Interviewer: What is the target?

Designer: It is a DUF3077 domain-containing protein from Pseudomonas, possibly just one domain of it. The binder, an antibody Fv, sits on a largely helical site with many charged residues and a short stretch of loop.

Interviewer: Here are the sequences, numbered sequentially along each chain.

Target: MITVETQALLEKSLLRISDLLRCTAAVAYESGENRTGADRDLAFSAVHLLDVIKDEVNLSLSYVEPRLPASTQT

Starting Fv: VH: EVQLVESGGGLVQPGGSLRLSCAASGFSFRRYEMNWVRQAPGKGLEWVSYISPLSLLIYYADSVKGRFTISRDNAKNSLYLQMNSLRAEDTAVYYCARTYFLNLRGFLFAHWGQGTLVTVSS VL: DIQLTQSPSSLSASVGDRVTITCQASQDSISYLNWYQQKPGKAPKLLIYDASSLQTGVPSRFSGSGSGTDFTFTISSLQPEDIATYYCQQTNYPKRTTFGGGTKVEIK

Predicted starting complex, target first:
Amino acid sequence: MITVETQALLEKSLLRISDLLRCTAAVAYESGENRTGADRDLAFSAVHLLDVIKDEVNLSLSYVEPRLPASTQT
Amino acid sequence: EVQLVESGGGLVQPGGSLRLSCAASGFSFRRYEMNWVRQAPGKGLEWVSYISPLSLLIYYADSVKGRFTISRDNAKNSLYLQMNSLRAEDTAVYYCARTYFLNLRGFLFAHWGQGTLVTVSS
Amino acid sequence: DIQLTQSPSSLSASVGDRVTITCQASQDSISYLNWYQQKPGKAPKLLIYDASSLQTGVPSRFSGSGSGTDFTFTISSLQPEDIATYYCQQTNYPKRTTFGGGTKVEIK
Repeated sequence: MITVETQALLEKSLLRISDLLRCTAAVAYESGENRTGADRDLAFSAVHLLDVIKDEVNLSLSYVEPRLPASTQT
Repeated sequence: EVQLVESGGGLVQPGGSLRLSCAASGFSFRRYEMNWVRQAPGKGLEWVSYISPLSLLIYYADSVKGRFTISRDNAKNSLYLQMNSLRAEDTAVYYCARTYFLNLRGFLFAHWGQGTLVTVSS
Repeated sequence: DIQLTQSPSSLSASVGDRVTITCQASQDSISYLNWYQQKPGKAPKLLIYDASSLQTGVPSRFSGSGSGTDFTFTISSLQPEDIATYYCQQTNYPKRTTFGGGTKVEIK
């Protein structure tokens, strides 16, 4: 059983991952902007994969909805 | 309902400082990226600054970089803009806006505050 | 930064007219283009996102289209309440978001 404290820590961890994904996407995008050919395609493939990972983080955040302290989770 | 209320605008002399606040309610503020957008009287919209939910990522328009500092206090549901070394061209209505993500690269501003006027004049 | 050029800067039209506003980007790297309406003394209101998607609660007479560098916003039948300034906005993080210069729409 996950405590209210554990859920708050999980939410913060997921939000940190989300912030870091935006940082990583910026690096990958800038790398692709300076490239051509296959190197460019690989960099923008990485940006696409980061989008997919962000969707999974958003899904995980949806399971950790902001809850009132006494809320029951099912 | 989502509400964003800016405050702290006023008249200030060039070189002065001012701190804007945006009080958020009706949503889980800590989960949302926030932006400041300004509009000089009779002019168009200009993006000013961005902050991520945990403040790990912060961006500024070149016109304000080094002079303005965006911050947030998630416990108080509040967004801030510290404006230093103010210039006449900083005269504008300042809006806070909540960001909706389409994905990592695309977003939009579906919720805005009413704005607070900053006038920089001798 | 990506510059957005809106045309025209202003226009006057009659009620019932079809109104078209264009937004042209300086680079072909825009992925996401939004349209806002701003009435005098009010904050901007989102109408169209991602070039052509209509925001919830926005009347169907508003539409958007385009891709690459050329985007179009259309009011199919201008109404008196559509008097406003309209702005396009590009978003393509990590590039900074920018707005077009605006188009003021008036009734003749």

How should I read the results?

Designer: Every structure and binding change here is a computer prediction, not a measurement. Each variant is compared with the baseline, the best design so far. Antibody residues are labelled heavy or light, and all others belong to the target.

Interviewer: What does light S29I do?

Designer: Predicted affinity rises, and this becomes the baseline. The serine in CDR-L1 only grazes target Y29, and isoleucine has no lasting target contact, so direct contacts don't explain the gain. The effect may be indirect, since heavy-chain packing around L15 and D19 rearranges.

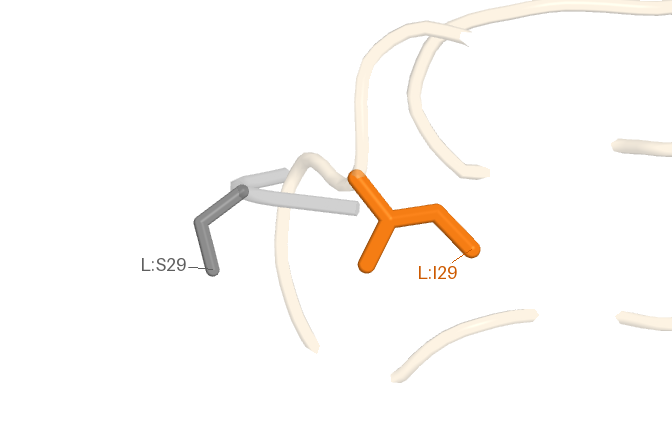
Light S29I, with the old side chain gray and the new one orange; target residues, blue in these close-ups, are too distant to appear. The close-ups each come from a single predicted structure, whose polar contacts are dashed; the description keeps to bonds found in a majority of the models.

Interviewer: And heavy R30H, in CDR-H1?

Designer: Predicted affinity holds level, so arginine stays. It forms a salt bridge with E11 and a hydrogen bond to the backbone of R67, but lies near that residue's positive charge. In a shifted pose, histidine hydrogen-bonds to E11 and packs against E11, P66 and L68. Those contacts and reduced repulsion may offset the lost bridge.

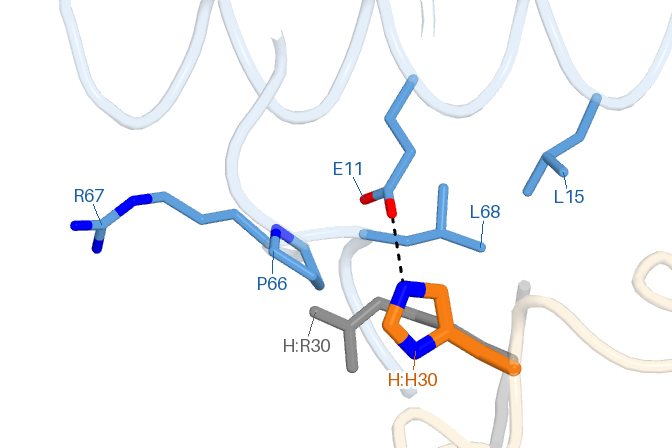
Heavy R30H with target E11, L15, P66, R67 and L68.

Interviewer: What about heavy E33Q?

Designer: That swap is predicted to destabilize the complex and is dropped. The CDR-H1 glutamate forms salt bridges with R22 and K54, whereas glutamine merely brushes R22. The two are similar in shape, which points to the negative charge as what matters.

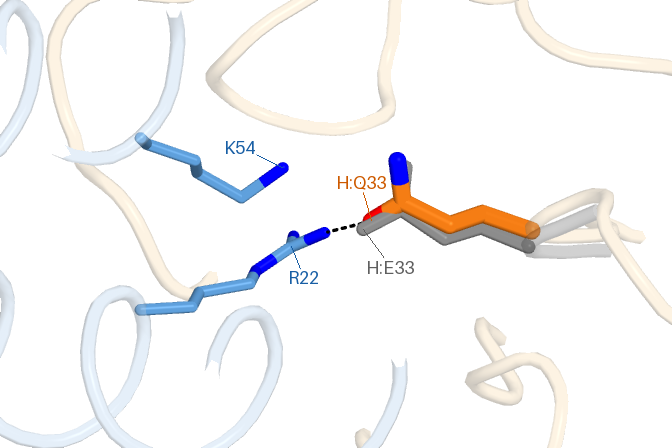
Heavy E33Q with target R22 and K54.

Interviewer: Suppose heavy G26S, L57V and G106L come together with light Y93H?

Designer: Computed binding is about the same, and none is kept. Heavy V57 covers D19, R22 and C23 as leucine does, while heavy S26 and L106 make no stable contact. Light H93 still lies against Y29 but loses tyrosine's packing and hydrogen bond with E30. New heavy-chain backbone hydrogen bonds to D19 may compensate.

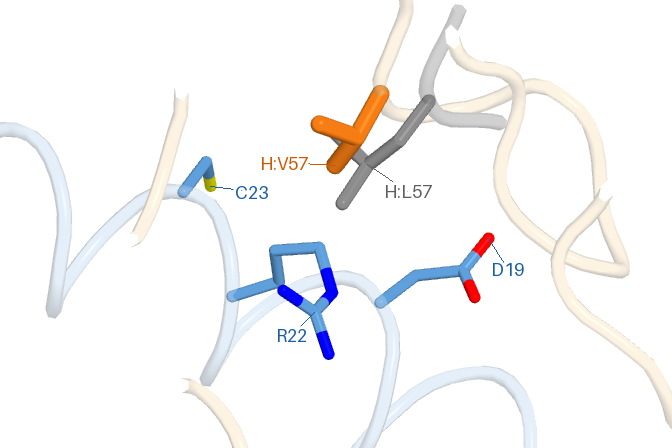
Heavy L57V with target D19, R22 and C23.

Interviewer: How does heavy S52K fare?

Designer: Predicted affinity falls, so serine remains. In CDR-H2 it hydrogen-bonds to D19, and lysine turns that into a salt bridge. However, the pose shifts, heavy E33 loses its bridge to R22, and some packing on L15 and R16 goes. The long side chain probably fits poorly, despite its complementary charge.

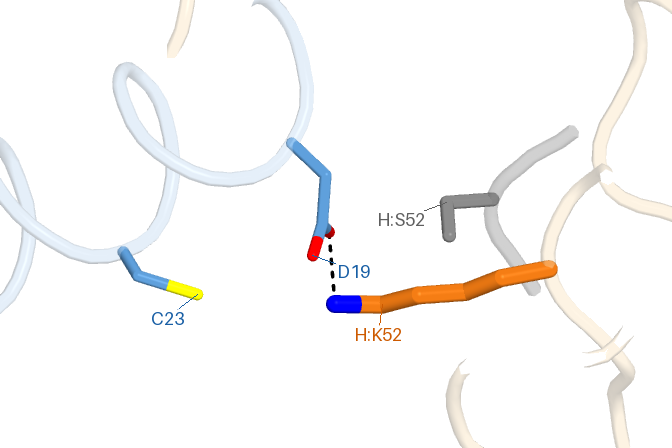
Heavy S52K with target D19 and C23.

Interviewer: What happens with heavy E33D, L54V, L57Y and F101H?

Designer: The set is computed to be roughly neutral and isn't adopted. Heavy D33 keeps the bridge to R22 but not to K54, perhaps because it is shorter. Heavy V54 gives up K12 for D19, and heavy Y57 leaves D19 and R22 to lie on C23 and A26. Heavy H101 trades packing on L61 for a hydrogen bond to R22. Gains and losses may cancel.

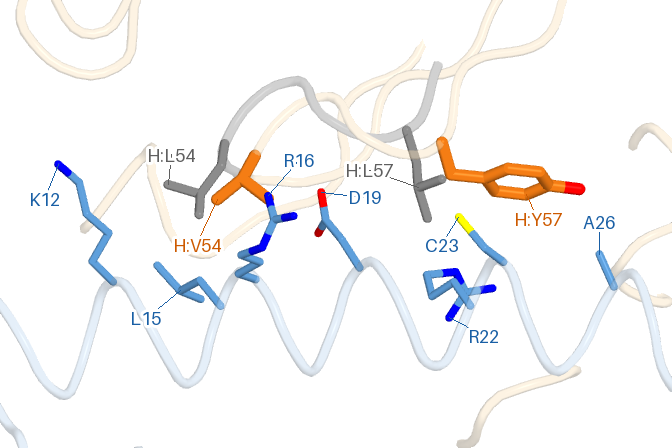
Heavy L54V and L57Y with target K12, L15, R16, D19, R22, C23 and A26.

Interviewer: What about heavy L56P?

Designer: Predicted affinity hardly moves, and the baseline stands. This CDR-H2 leucine rests against R16, while proline only skims D19. The R16 packing seems to contribute little.

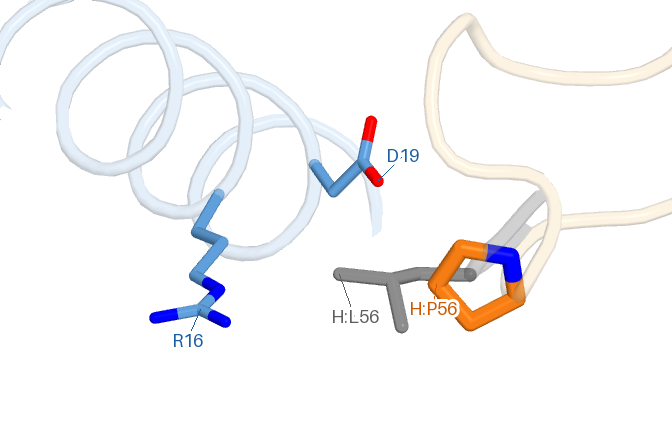
Heavy L56P with target R16 and D19.

Interviewer: And heavy L56N?

Designer: Again there is no real change in computed binding, and leucine stays. Asparagine makes only glancing contact with R16 and D19, suggesting that this position doesn't need a hydrophobic side chain.

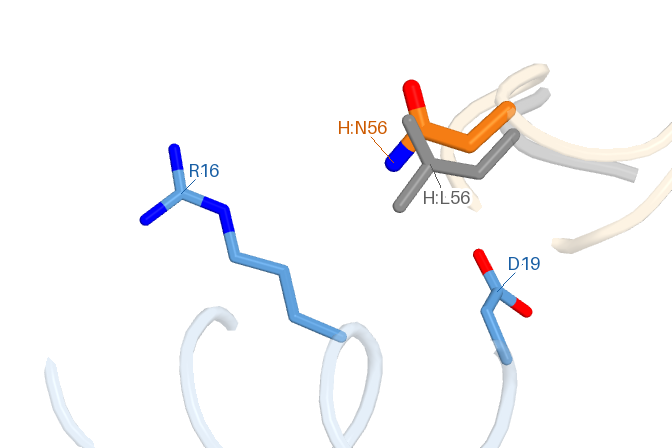
Heavy L56N with target R16 and D19.

Interviewer: What does light Y93S do?

Designer: It is computed to be unfavorable and is discarded. The CDR-L3 tyrosine packs against Y29 and E30 and hydrogen-bonds to E30, while serine keeps only Y29. Histidine also loses E30 in the earlier, neutral combination, so the ring's bulk may matter, though the accompanying swaps cloud that comparison.

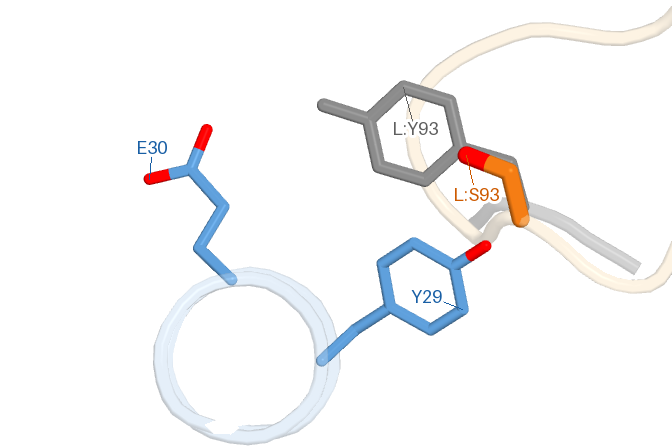
Light Y93S with target Y29 and E30.

Interviewer: How about heavy S52E, L54G and F101L with light Y32F?

Designer: Predicted affinity falls sharply, and all are rejected. Heavy E52 replaces a hydrogen bond to D19 with a negative charge beside that aspartate. Heavy G54 gives up leucine's packing on K12, L15 and R16, heavy L101 loses L61, and light F32 loses a faint contact with D51. Repulsion and lost packing are plausible causes, but no swap is isolated.

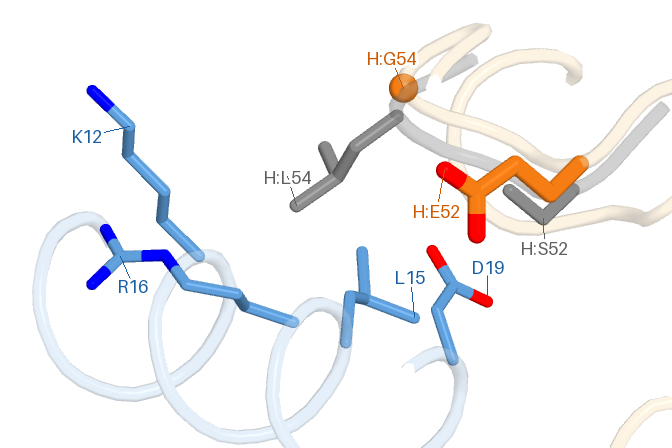
Heavy L54G and S52E with target K12, L15, R16 and D19.

Interviewer: And heavy S28T?

Designer: It is predicted to stabilize the complex and joins light S29I in the baseline. Serine in CDR-H1 lightly touches P66 and R67, threonine only P66, and heavy L54 and L56 lose their packing on R16. These contacts don't account for the improvement.

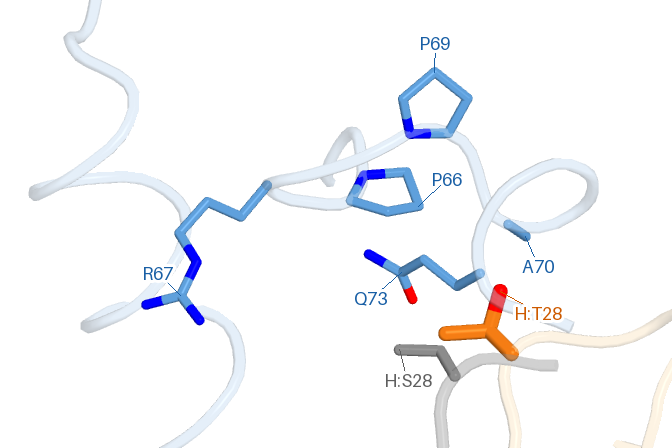
Heavy S28T with target P66, R67, P69, A70 and Q73.

Interviewer: What comes of heavy P53N?

Designer: The swap is computed to be unfavorable, so proline is retained. It packs against L15, whereas asparagine makes a backbone hydrogen bond to D19. The pose shifts, separating heavy E33 from K54 and heavy Y50 from R22. Proline's rigid ring may help hold CDR-H2 in a suitable shape.

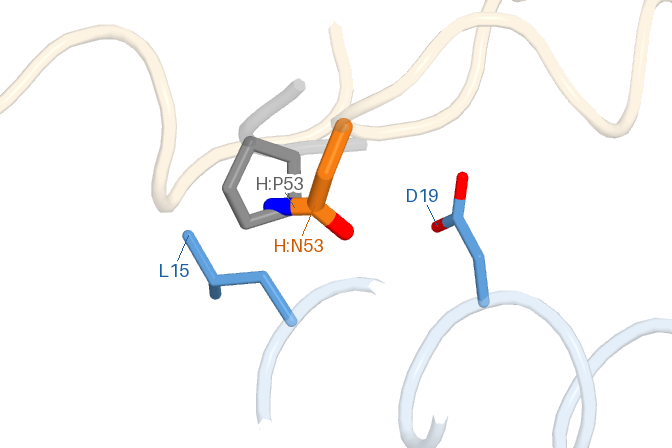
Heavy P53N with target L15 and D19.

Interviewer: What about heavy R30N?

Designer: Predicted affinity falls steeply, and arginine stays. Its salt bridge and packing with E11 give way to faint contact with E11 and L15. The pose moves, again breaking heavy E33 from K54 and heavy Y50 from R22. Since histidine is tolerated and still bonds to E11, a firm polar contact there seems more important than a full positive charge.

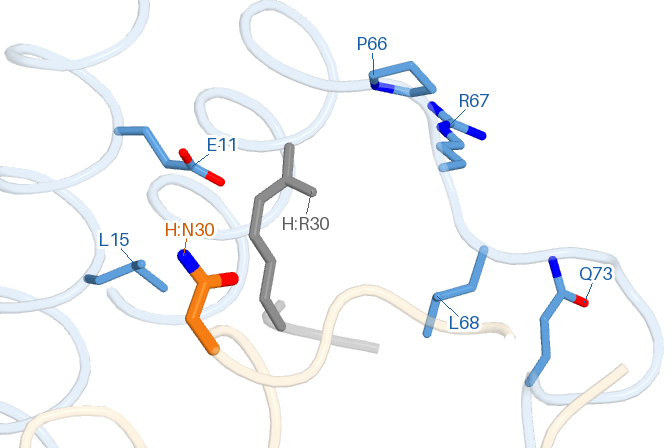
Heavy R30N with target E11, L15, P66, R67, L68 and Q73.

Interviewer: And heavy L102Q, in CDR-H3?

Designer: Computed binding is essentially unchanged, and the swap is left out. Leucine packs against N58, while glutamine just grazes D55, and neighboring heavy F101 loses L61. This packing appears dispensable.

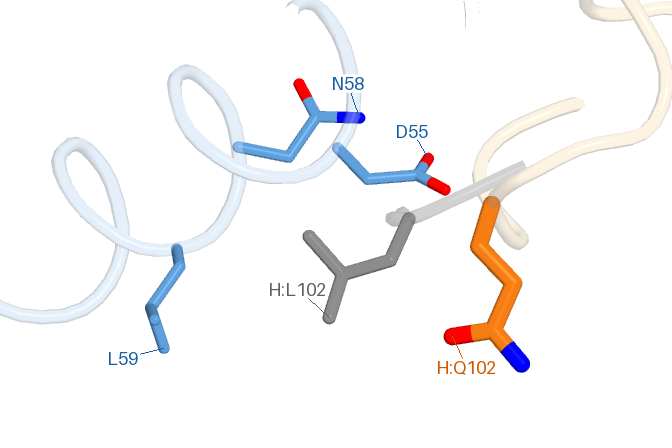
Heavy L102Q with target D55, N58 and L59.

Interviewer: What do heavy L56G, F101N and F107Y do alongside light N92F?

Designer: Predicted affinity rises, and all are carried forward. Light N92 in CDR-L3 scarcely reaches Y29, but phenylalanine packs against Y29, F44 and V47, an aromatic and hydrophobic patch suited to its ring. Heavy G56 stays marginal, heavy N101 gives up packing on N58 and L61, and heavy Y107 loosens contact with R22. Elsewhere, heavy Y59 gains packing on R22, light I2 on Y29 and light Y32 on D51. Filling the patch is a plausible explanation, but no single swap can be credited.

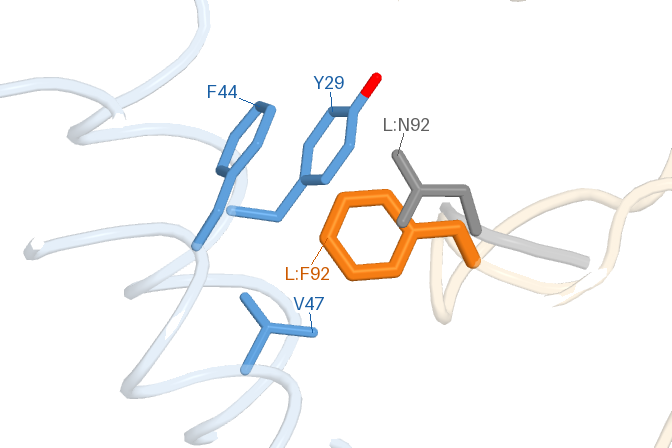
Light N92F with target Y29, F44 and V47.

Interviewer: Which design is best overall?

Designer: That one, with heavy S28T, L56G, F101N and F107Y, plus light S29I and N92F. Its predicted affinity is far above the starting design's, and its interface is modelled with confidence.

Final Fv: VH: EVQLVESGGGLVQPGGSLRLSCAASGFTFRRYEMNWVRQAPGKGLEWVSYISPLSGLIYYADSVKGRFTISRDNAKNSLYLQMNSLRAEDTAVYYCARTYNLNLRGYLFAHWGQGTLVTVSS VL: DIQLTQSPSSLSASVGDRVTITCQASQDIISYLNWYQQKPGKAPKLLIYDASSLQTGVPSRFSGSGSGTDFTFTISSLQPEDIATYYCQQTFYPKRTTFGGGTKVEIK

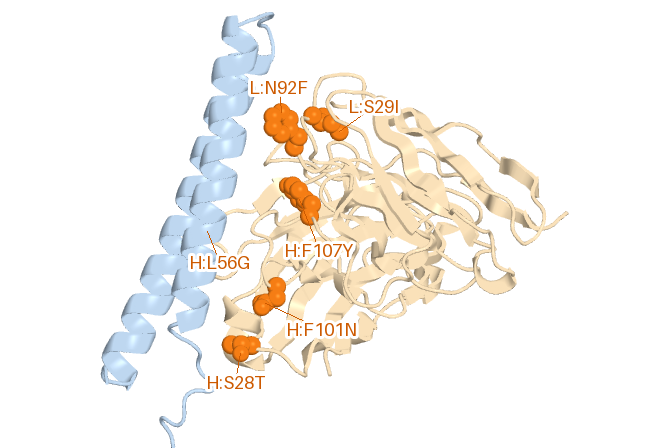
The final complex, with the target pale blue, the binder pale orange and side chains that differ from the start as orange spheres.

Interviewer: So what does this target want from a binder?

Designer: The predictions favor well-placed polar partners: arginine or histidine at heavy 30 for E11, an acid at heavy 33 for R22 and ideally K54, and a small hydrogen-bonding serine at heavy 52 for D19. In the final model, heavy R31 also pairs with E11, heavy R105 with D51 and light K95 with E30, though no variant tests them.

For packing, they favor heavy P53 and a hydrophobic heavy 54 against L15, tyrosine at light 93 against Y29 and E30, and probably phenylalanine at light 92 over Y29, F44 and V47. Heavy 56 and 102 look tolerant, while light I29 and heavy T28 help for unclear reasons.

The predictions argue against neutralizing heavy 33, losing heavy 30's hold on E11, shrinking light 93 to serine, or placing a long charged side chain at heavy 52. Even a new salt bridge can be unfavorable if the pose shifts and established contacts break.